Interviewer: The binder covers a largely helical patch on a DsrE/DsrF/DrsH-like family protein from Neomokagataea.

The target sequence is: MSKPLFISLADNSWQRAHYAFVLAASSLSIGRPVTLFAGGLSVFSLTHQWSNLINITPDHVLIDRNVASLQELRDACLEMGGVFLACEAGMALAKIMPEDLIDGVEASGMVRFLAEIGDNSMIVV

The starting minibinder, 91 residues long, is: MREYDRRFEELSDHPNEEEKRIAVEALLELLEDAMEFAERIGDEKLKRKYETILWLFFKLFGGDGDAAMEIYKAVRENFREAEREYERRRR

Folding the sequences together gives this model.
Amino acid sequence: MSKPLFISLADNSWQRAHYAFVLAASSLSIGRPVTLFAGGLSVFSLTHQWSNLINITPDHVLIDRNVASLQELRDACLEMGGVFLACEAGMALAKIMPEDLIDGVEASGMVRFLAEIGDNSMIVV
Amino acid sequence: MREYDRRFEELSDHPNEEEKRIAVEALLELLEDAMEFAERIGDEKLKRKYETILWLFFKLFGGDGDAAMEIYKAVRENFREAEREYERRRR
Repeated sequence: MSKPLFISLADNSWQRAHYAFVLAASSLSIGRPVTLFAGGLSVFSLTHQWSNLINITPDHVLIDRNVASLQELRDACLEMGGVFLACEAGMALAKIMPEDLIDGVEASGMVRFLAEIGDNSMIVV
Repeated sequence: MREYDRRFEELSDHPNEEEKRIAVEALLELLEDAMEFAERIGDEKLKRKYETILWLFFKLFGGDGDAAMEIYKAVRENFREAEREYERRRR
């Protein structure tokens, strides 16, 4: 029986977001359920247009180097049942609306996220 | 009992390179059976899940035999659960 993995993403770095999705996809692939909570400006990682993240690696570079894109990783995570939560306070800070989020993302607060974690471990990326 | 299950169960806890290749082959056969099952019962969401795992195996894990060992166990458990659930609904 696989323990769930809870990931908290805290910063607007494209590099950290990309790696967090690699962790999520990998965990899901080996049977561990995943909930990822994007706090603060990291909510941009869950939007249709992520151009407001910093240090973005362009998709053409990823293709040239055979590295999964941000979109591909997010889609794979959701397809495998990963749960993505966008921090409501982060959305307010970022001035994004629910319709800016990709399909399948739920708006949530930090307190609800912590309650769902319970006694389980959390990774902050 | 499927042949790839038998082959997988014979693998050591610390597989050598040949055993790693066998693990990869077993995983691919398992996923093919799982996708065929999902299609047969009309469960498109389940089929896409297995297709996604196959894509990730090569894309993220580079077809690595150690990854195959772990992914095999997870997929097998999921597939057996899906088969049990389907059989319960047919009664």

How do they meet?

Designer: Binder helix 3 lies across target helices bearing A25 to I30 and E72 to M80, and reaches the loop at N66 to A68. Binder helix 4 meets target S29 and I30. All structures and effects here come from computation, with none measured experimentally. Each mutant is compared with the parent, the best design so far.

Interviewer: What does L56->D do?

Designer: Binder L56, in helix 3, rests against target A25, A76 and M80. The mutant underperforms in silico. Aspartate hydrogen-bonds to target S29 and keeps M80 but leaves both alanines. Burying a charge among nonpolar groups probably costs more than that bond repays.

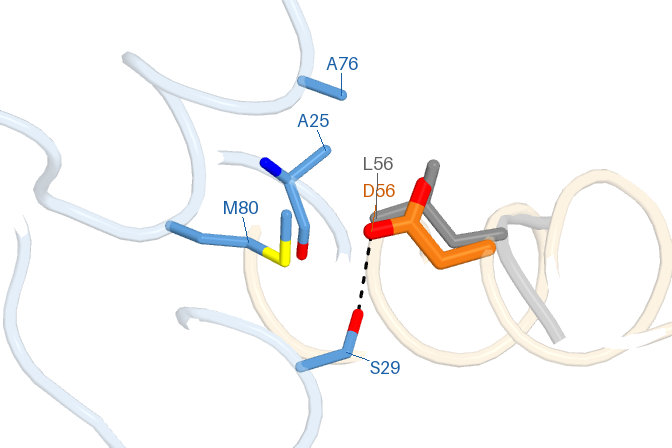
L56->D beside target A25, S29, A76 and M80, with the old side chain gray, the new one orange and target residues blue. Each close-up shows one of several predicted models, with close polar atoms joined by dashes; the discussion ignores those that don't recur across predictions.

Interviewer: And R48->F?

Designer: Binder R48, also in helix 3, lies against target E79 and forms a salt bridge with it. In silico, this mutant underperforms by a wide margin. Phenylalanine still touches E79, so the lost charge pairing is the likely cause.

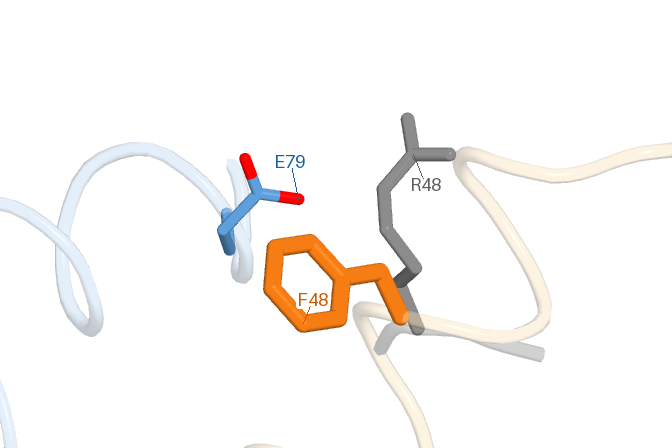
R48->F next to target E79.

Interviewer: What about F61->Y/E70->M?

Designer: Binder F61, in helix 3, contacts target S26 and S29, while E70, in helix 4, meets target I30. The pair comes out level with the parent. Tyrosine hydrogen-bonds to S29 and the S26 backbone, and methionine stays on I30. The new bonds may only repay the cost of shedding water.

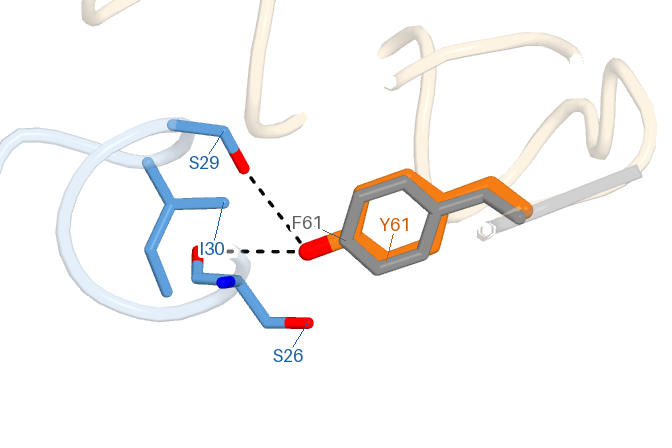
F61->Y with target S26, S29 and I30.

Interviewer: How does R48->H/A74->S fare?

Designer: R48 pairs with target E79, and binder A74, in helix 4, touches target I30. The combination underperforms in silico. Histidine reaches E79 without a salt bridge, while serine keeps I30 and hydrogen-bonds to the backbone of target G31. I suspect the histidine, though this mutant cannot separate the two.

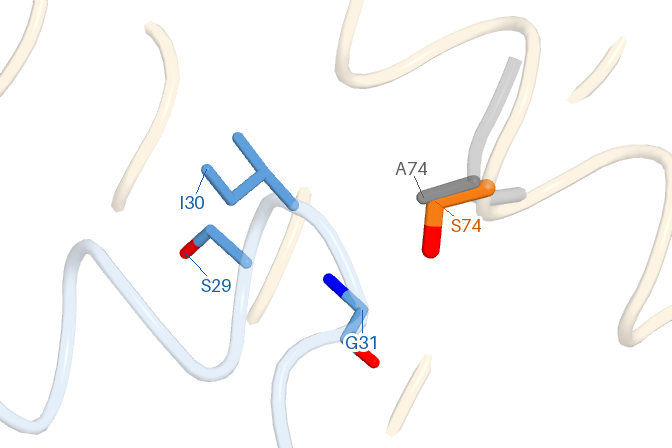
A74->S near target S29, I30 and G31.

Interviewer: And A74->S alone?

Designer: With only the alanine against I30 replaced, the mutant roughly matches the parent. Serine makes the same G31 bond to no evident benefit, which points to R48->H as the earlier liability.

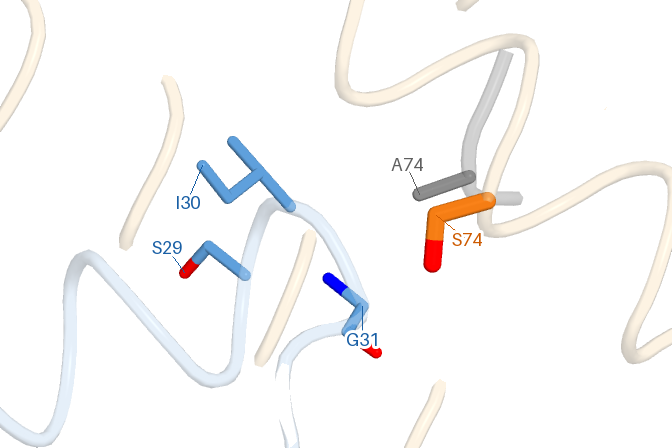
A74->S alongside target S29, I30 and G31.

Interviewer: What happens with E36->R?

Designer: Binder E36, in helix 2, has no lasting contact with the target. The prediction is essentially unchanged. Arginine finds no partner there either, so the charge reversal is probably too remote to matter.

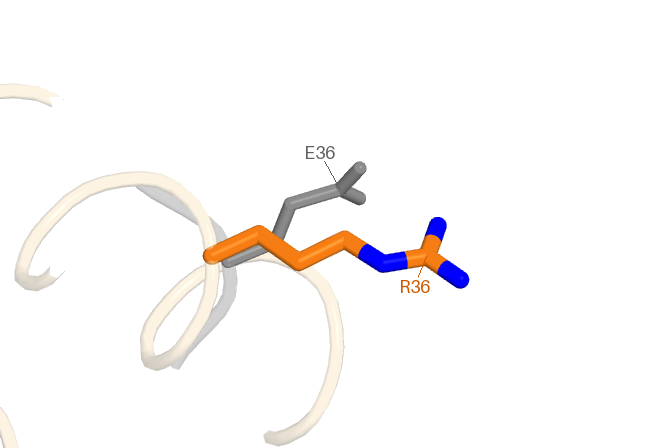
E36->R, with no target residue near enough to draw.

Interviewer: What about L60->K/F61->L?

Designer: These helix 3 neighbours touch the target, L60 at L73 and F61 at S26 and S29. The mutant underperforms severely in silico. Its pose is too uncertain to read contacts from. Lysine may be poorly tolerated on a hydrophobic surface, but losing the aromatic ring could also contribute.

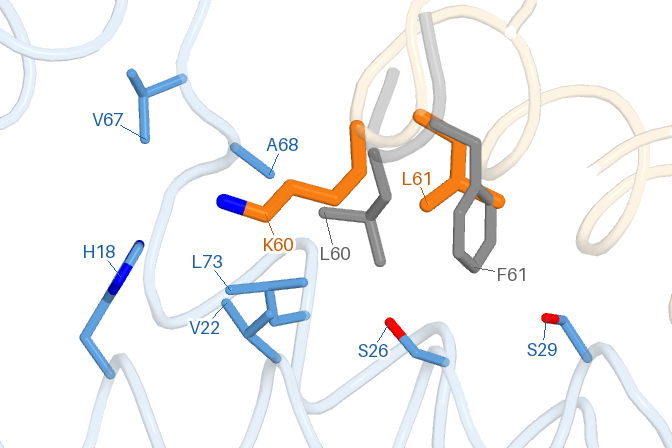
L60->K/F61->L amid target residues including V22, S26, S29 and L73.

Interviewer: How does R48->Q compare?

Designer: This again replaces the arginine paired with target E79, and it underperforms in silico. Glutamine hydrogen-bonds to E79, as does binder T52 now, but neutral donors apparently cannot stand in for a positive charge.

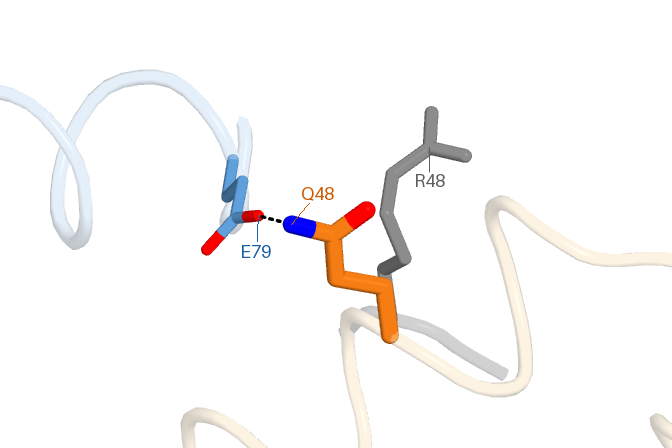
R48->Q beside target E79.

Interviewer: And L56->M?

Designer: The leucine sits among target A25, A76 and M80. Methionine outperforms it in silico, and this mutant becomes the parent. M56 keeps those contacts and adds target S29, while binder W55 settles against target A68 and A76. A longer, flexible, nonpolar chain seems to fill the space better.

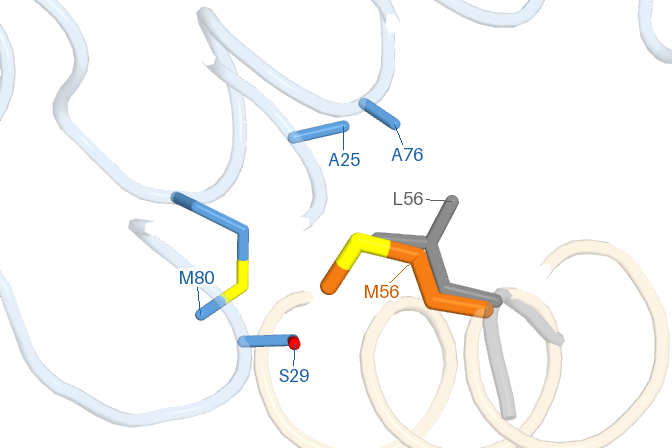
L56->M among target A25, S29, A76 and M80.

Interviewer: What does R48->N/M56->D do to that parent?

Designer: It replaces both the salt bridge partner of target E79 and the methionine spanning target A25, S29, A76 and M80. The result greatly underperforms in silico. Asparagine only grazes E79, and aspartate bonds to S29 and touches M80 but abandons the alanines. Both substitutions plausibly hurt.

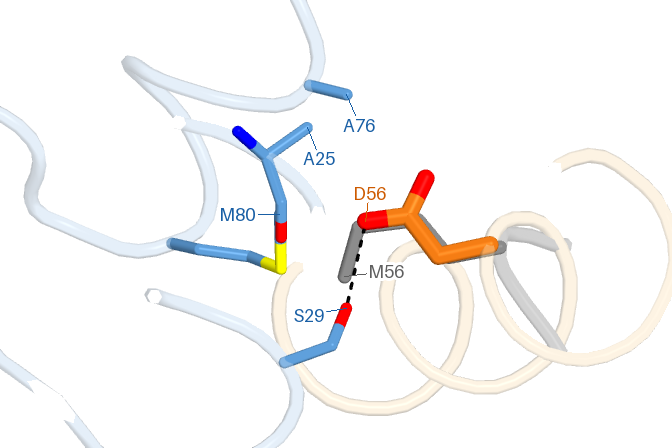
M56->D with target A25, S29, A76 and M80.

Interviewer: And L60->F/F61->M?

Designer: In this parent, L60 touches target A25 and L73, and F61 covers target S26 and S29. Changing both underperforms heavily in silico. F60 meets target V22 instead, M61 retains only S26, and binder M56 and K59 lose S29 and A68 respectively. The bulkier residue at 60 may displace the helix, although neither substitution is isolated.

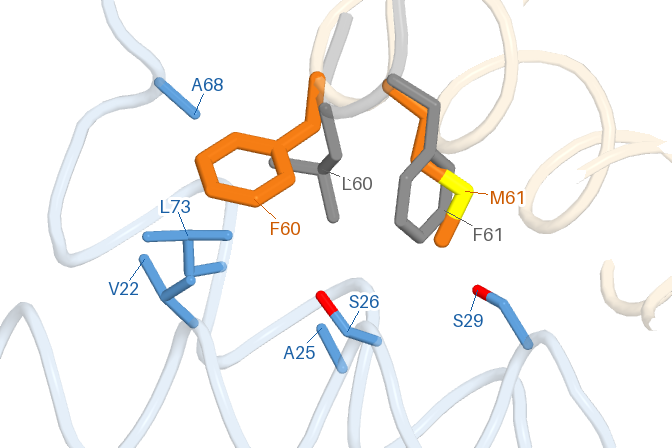
L60->F/F61->M near target V22, A25, S26, S29, A68 and L73.

Interviewer: What comes of K49->F?

Designer: Binder K49, in helix 3, leans on target M80 in the parent. In silico, the mutant underperforms. Phenylalanine also touches M80, but binder I53 no longer does, so the ring may crowd out its neighbour.

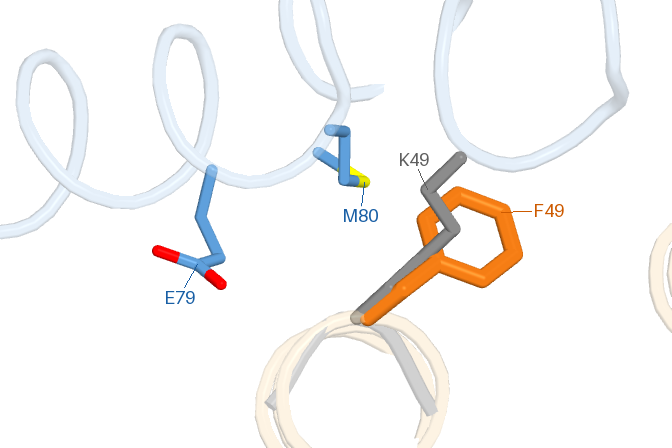
K49->F beside target E79 and M80.

Interviewer: What about M56->F?

Designer: Methionine links target A25 and S29 with A76 and M80. Phenylalanine underperforms it in silico. The ring lies on target A25, S26 and S29, leaving A76 and M80, and binder W55 loses A68 and A76. Shape evidently matters here as well as hydrophobicity.

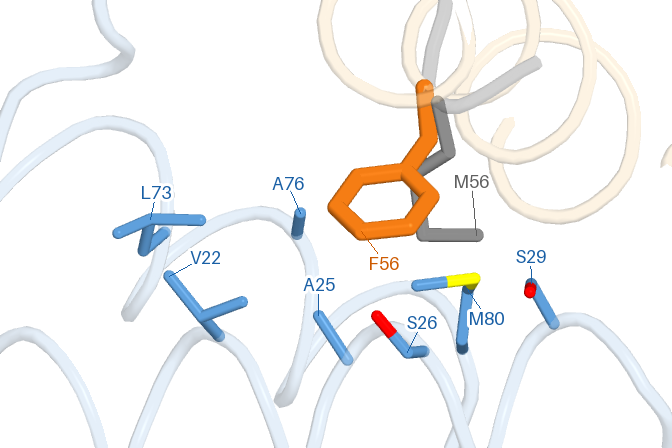
M56->F among target residues including A25, S26, S29, A76 and M80.

Interviewer: How about K59->E/F61->M?

Designer: Binder K59, in helix 3, hydrogen-bonds to target N66 and lies along V67 and A68, while F61 meets target S26 and S29. This mutant underperforms drastically in silico. No reliable placement emerges, so contacts cannot explain the result or divide the blame.

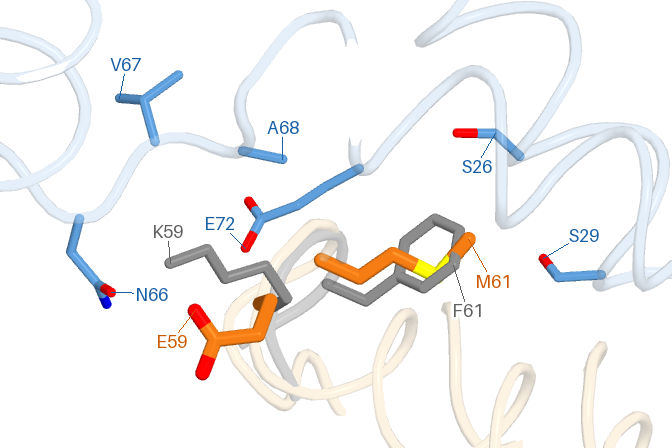
K59->E/F61->M with target S26, S29, N66, V67, A68 and E72.

Interviewer: And R48->Y?

Designer: The parent's arginine still bridges to target E79. With tyrosine, the design underperforms by a large margin in silico. The ring touches E79 but, like phenylalanine, offers no charge, which probably accounts for much of the drop.

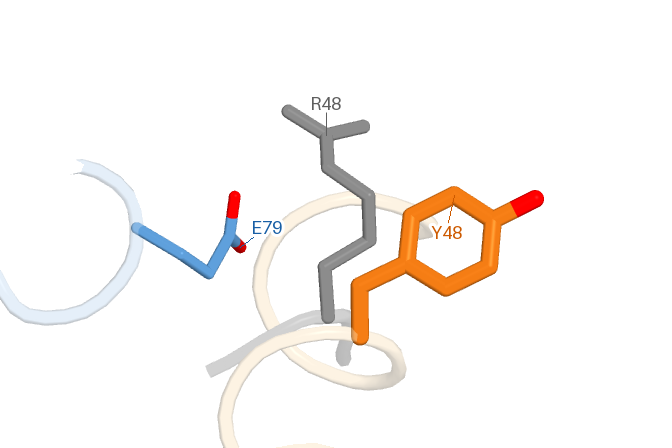
R48->Y next to target E79.

Interviewer: What does K49->Q/F61->H do?

Designer: K49 rests on target M80, and F61 on target S26 and S29. Together the substitutions outperform the parent in silico, and both carry forward. Glutamine keeps M80, contacts target E79 and hydrogen-bonds to its backbone, although binder T52 leaves E79. Histidine keeps S26 and hydrogen-bonds to S29. Adding polar bonds while retaining packing may help, but tyrosine at 61 also bonds to S29 in a mutant with no gain, and neither substitution can be credited alone.

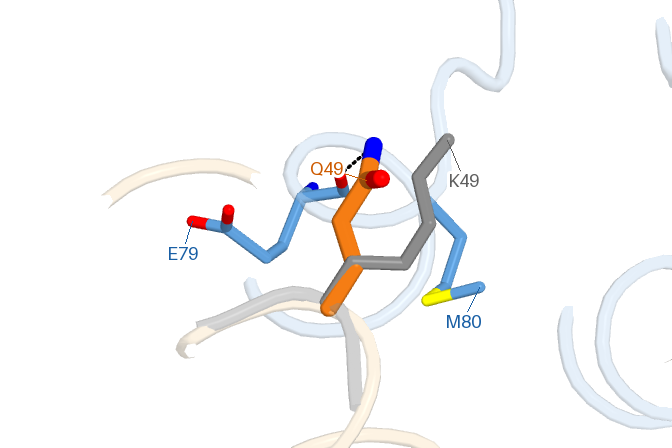
K49->Q beside target E79 and M80.

Interviewer: And K59->S/I71->Y?

Designer: K59 holds the target loop from N66 to A68, and binder I71, in helix 4, touches target S29. In silico, the pair sharply underperforms the new parent. Serine makes no stable target contact. Tyrosine touches target I30 and bonds to S29, while binder H61 loses its own S29 bond. Releasing the loop, competing for S29, or both could be responsible.

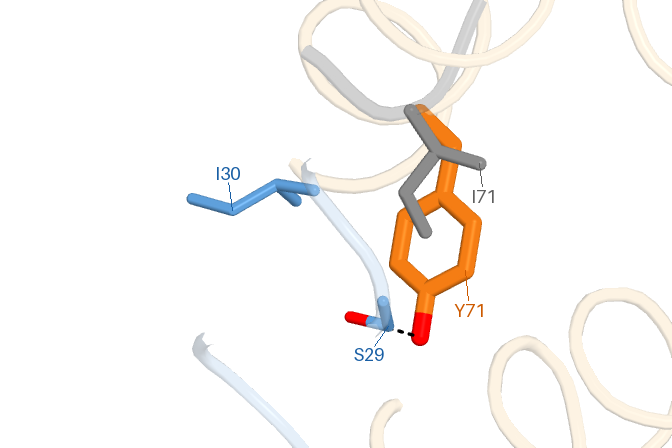
I71->Y near target S29 and I30.

Interviewer: Which design is best overall?

Designer: The one carrying K49->Q/L56->M/F61->H. It far outperforms the starting design in silico, and its interface is predicted with confidence.

Its sequence is: MREYDRRFEELSDHPNEEEKRIAVEALLELLEDAMEFAERIGDEKLKRQYETILWMFFKLHGGDGDAAMEIYKAVRENFREAEREYERRRR

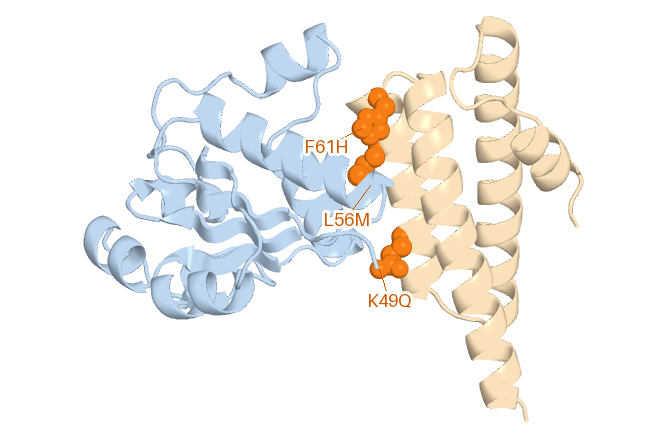
The final complex, with the target pale blue, the binder pale orange and side chains changed from the start as orange spheres.

Interviewer: So what does this target want from a binder?

Designer: The predictions favor an interface carried by binder helix 3. They prefer arginine at 48 to pair with target E79, and flexible, nonpolar methionine at 56 to span target A25, S29, A76 and M80. Around these, binder T52, I53 and W55 supply packing, and I71 and A74 cover target S29 and I30.

They also favor lysine at 59 reaching target N66, leucine at 60 against target A25 and L73, and glutamine at 49 together with histidine at 61, though those preferences rest on paired substitutions.

They disfavor uncharged replacements at 48, especially phenylalanine and tyrosine, along with aspartate or phenylalanine at 56 and phenylalanine at 49. In these models, an added hydrogen bond does not make up for losing the salt bridge or well-fitted nonpolar packing.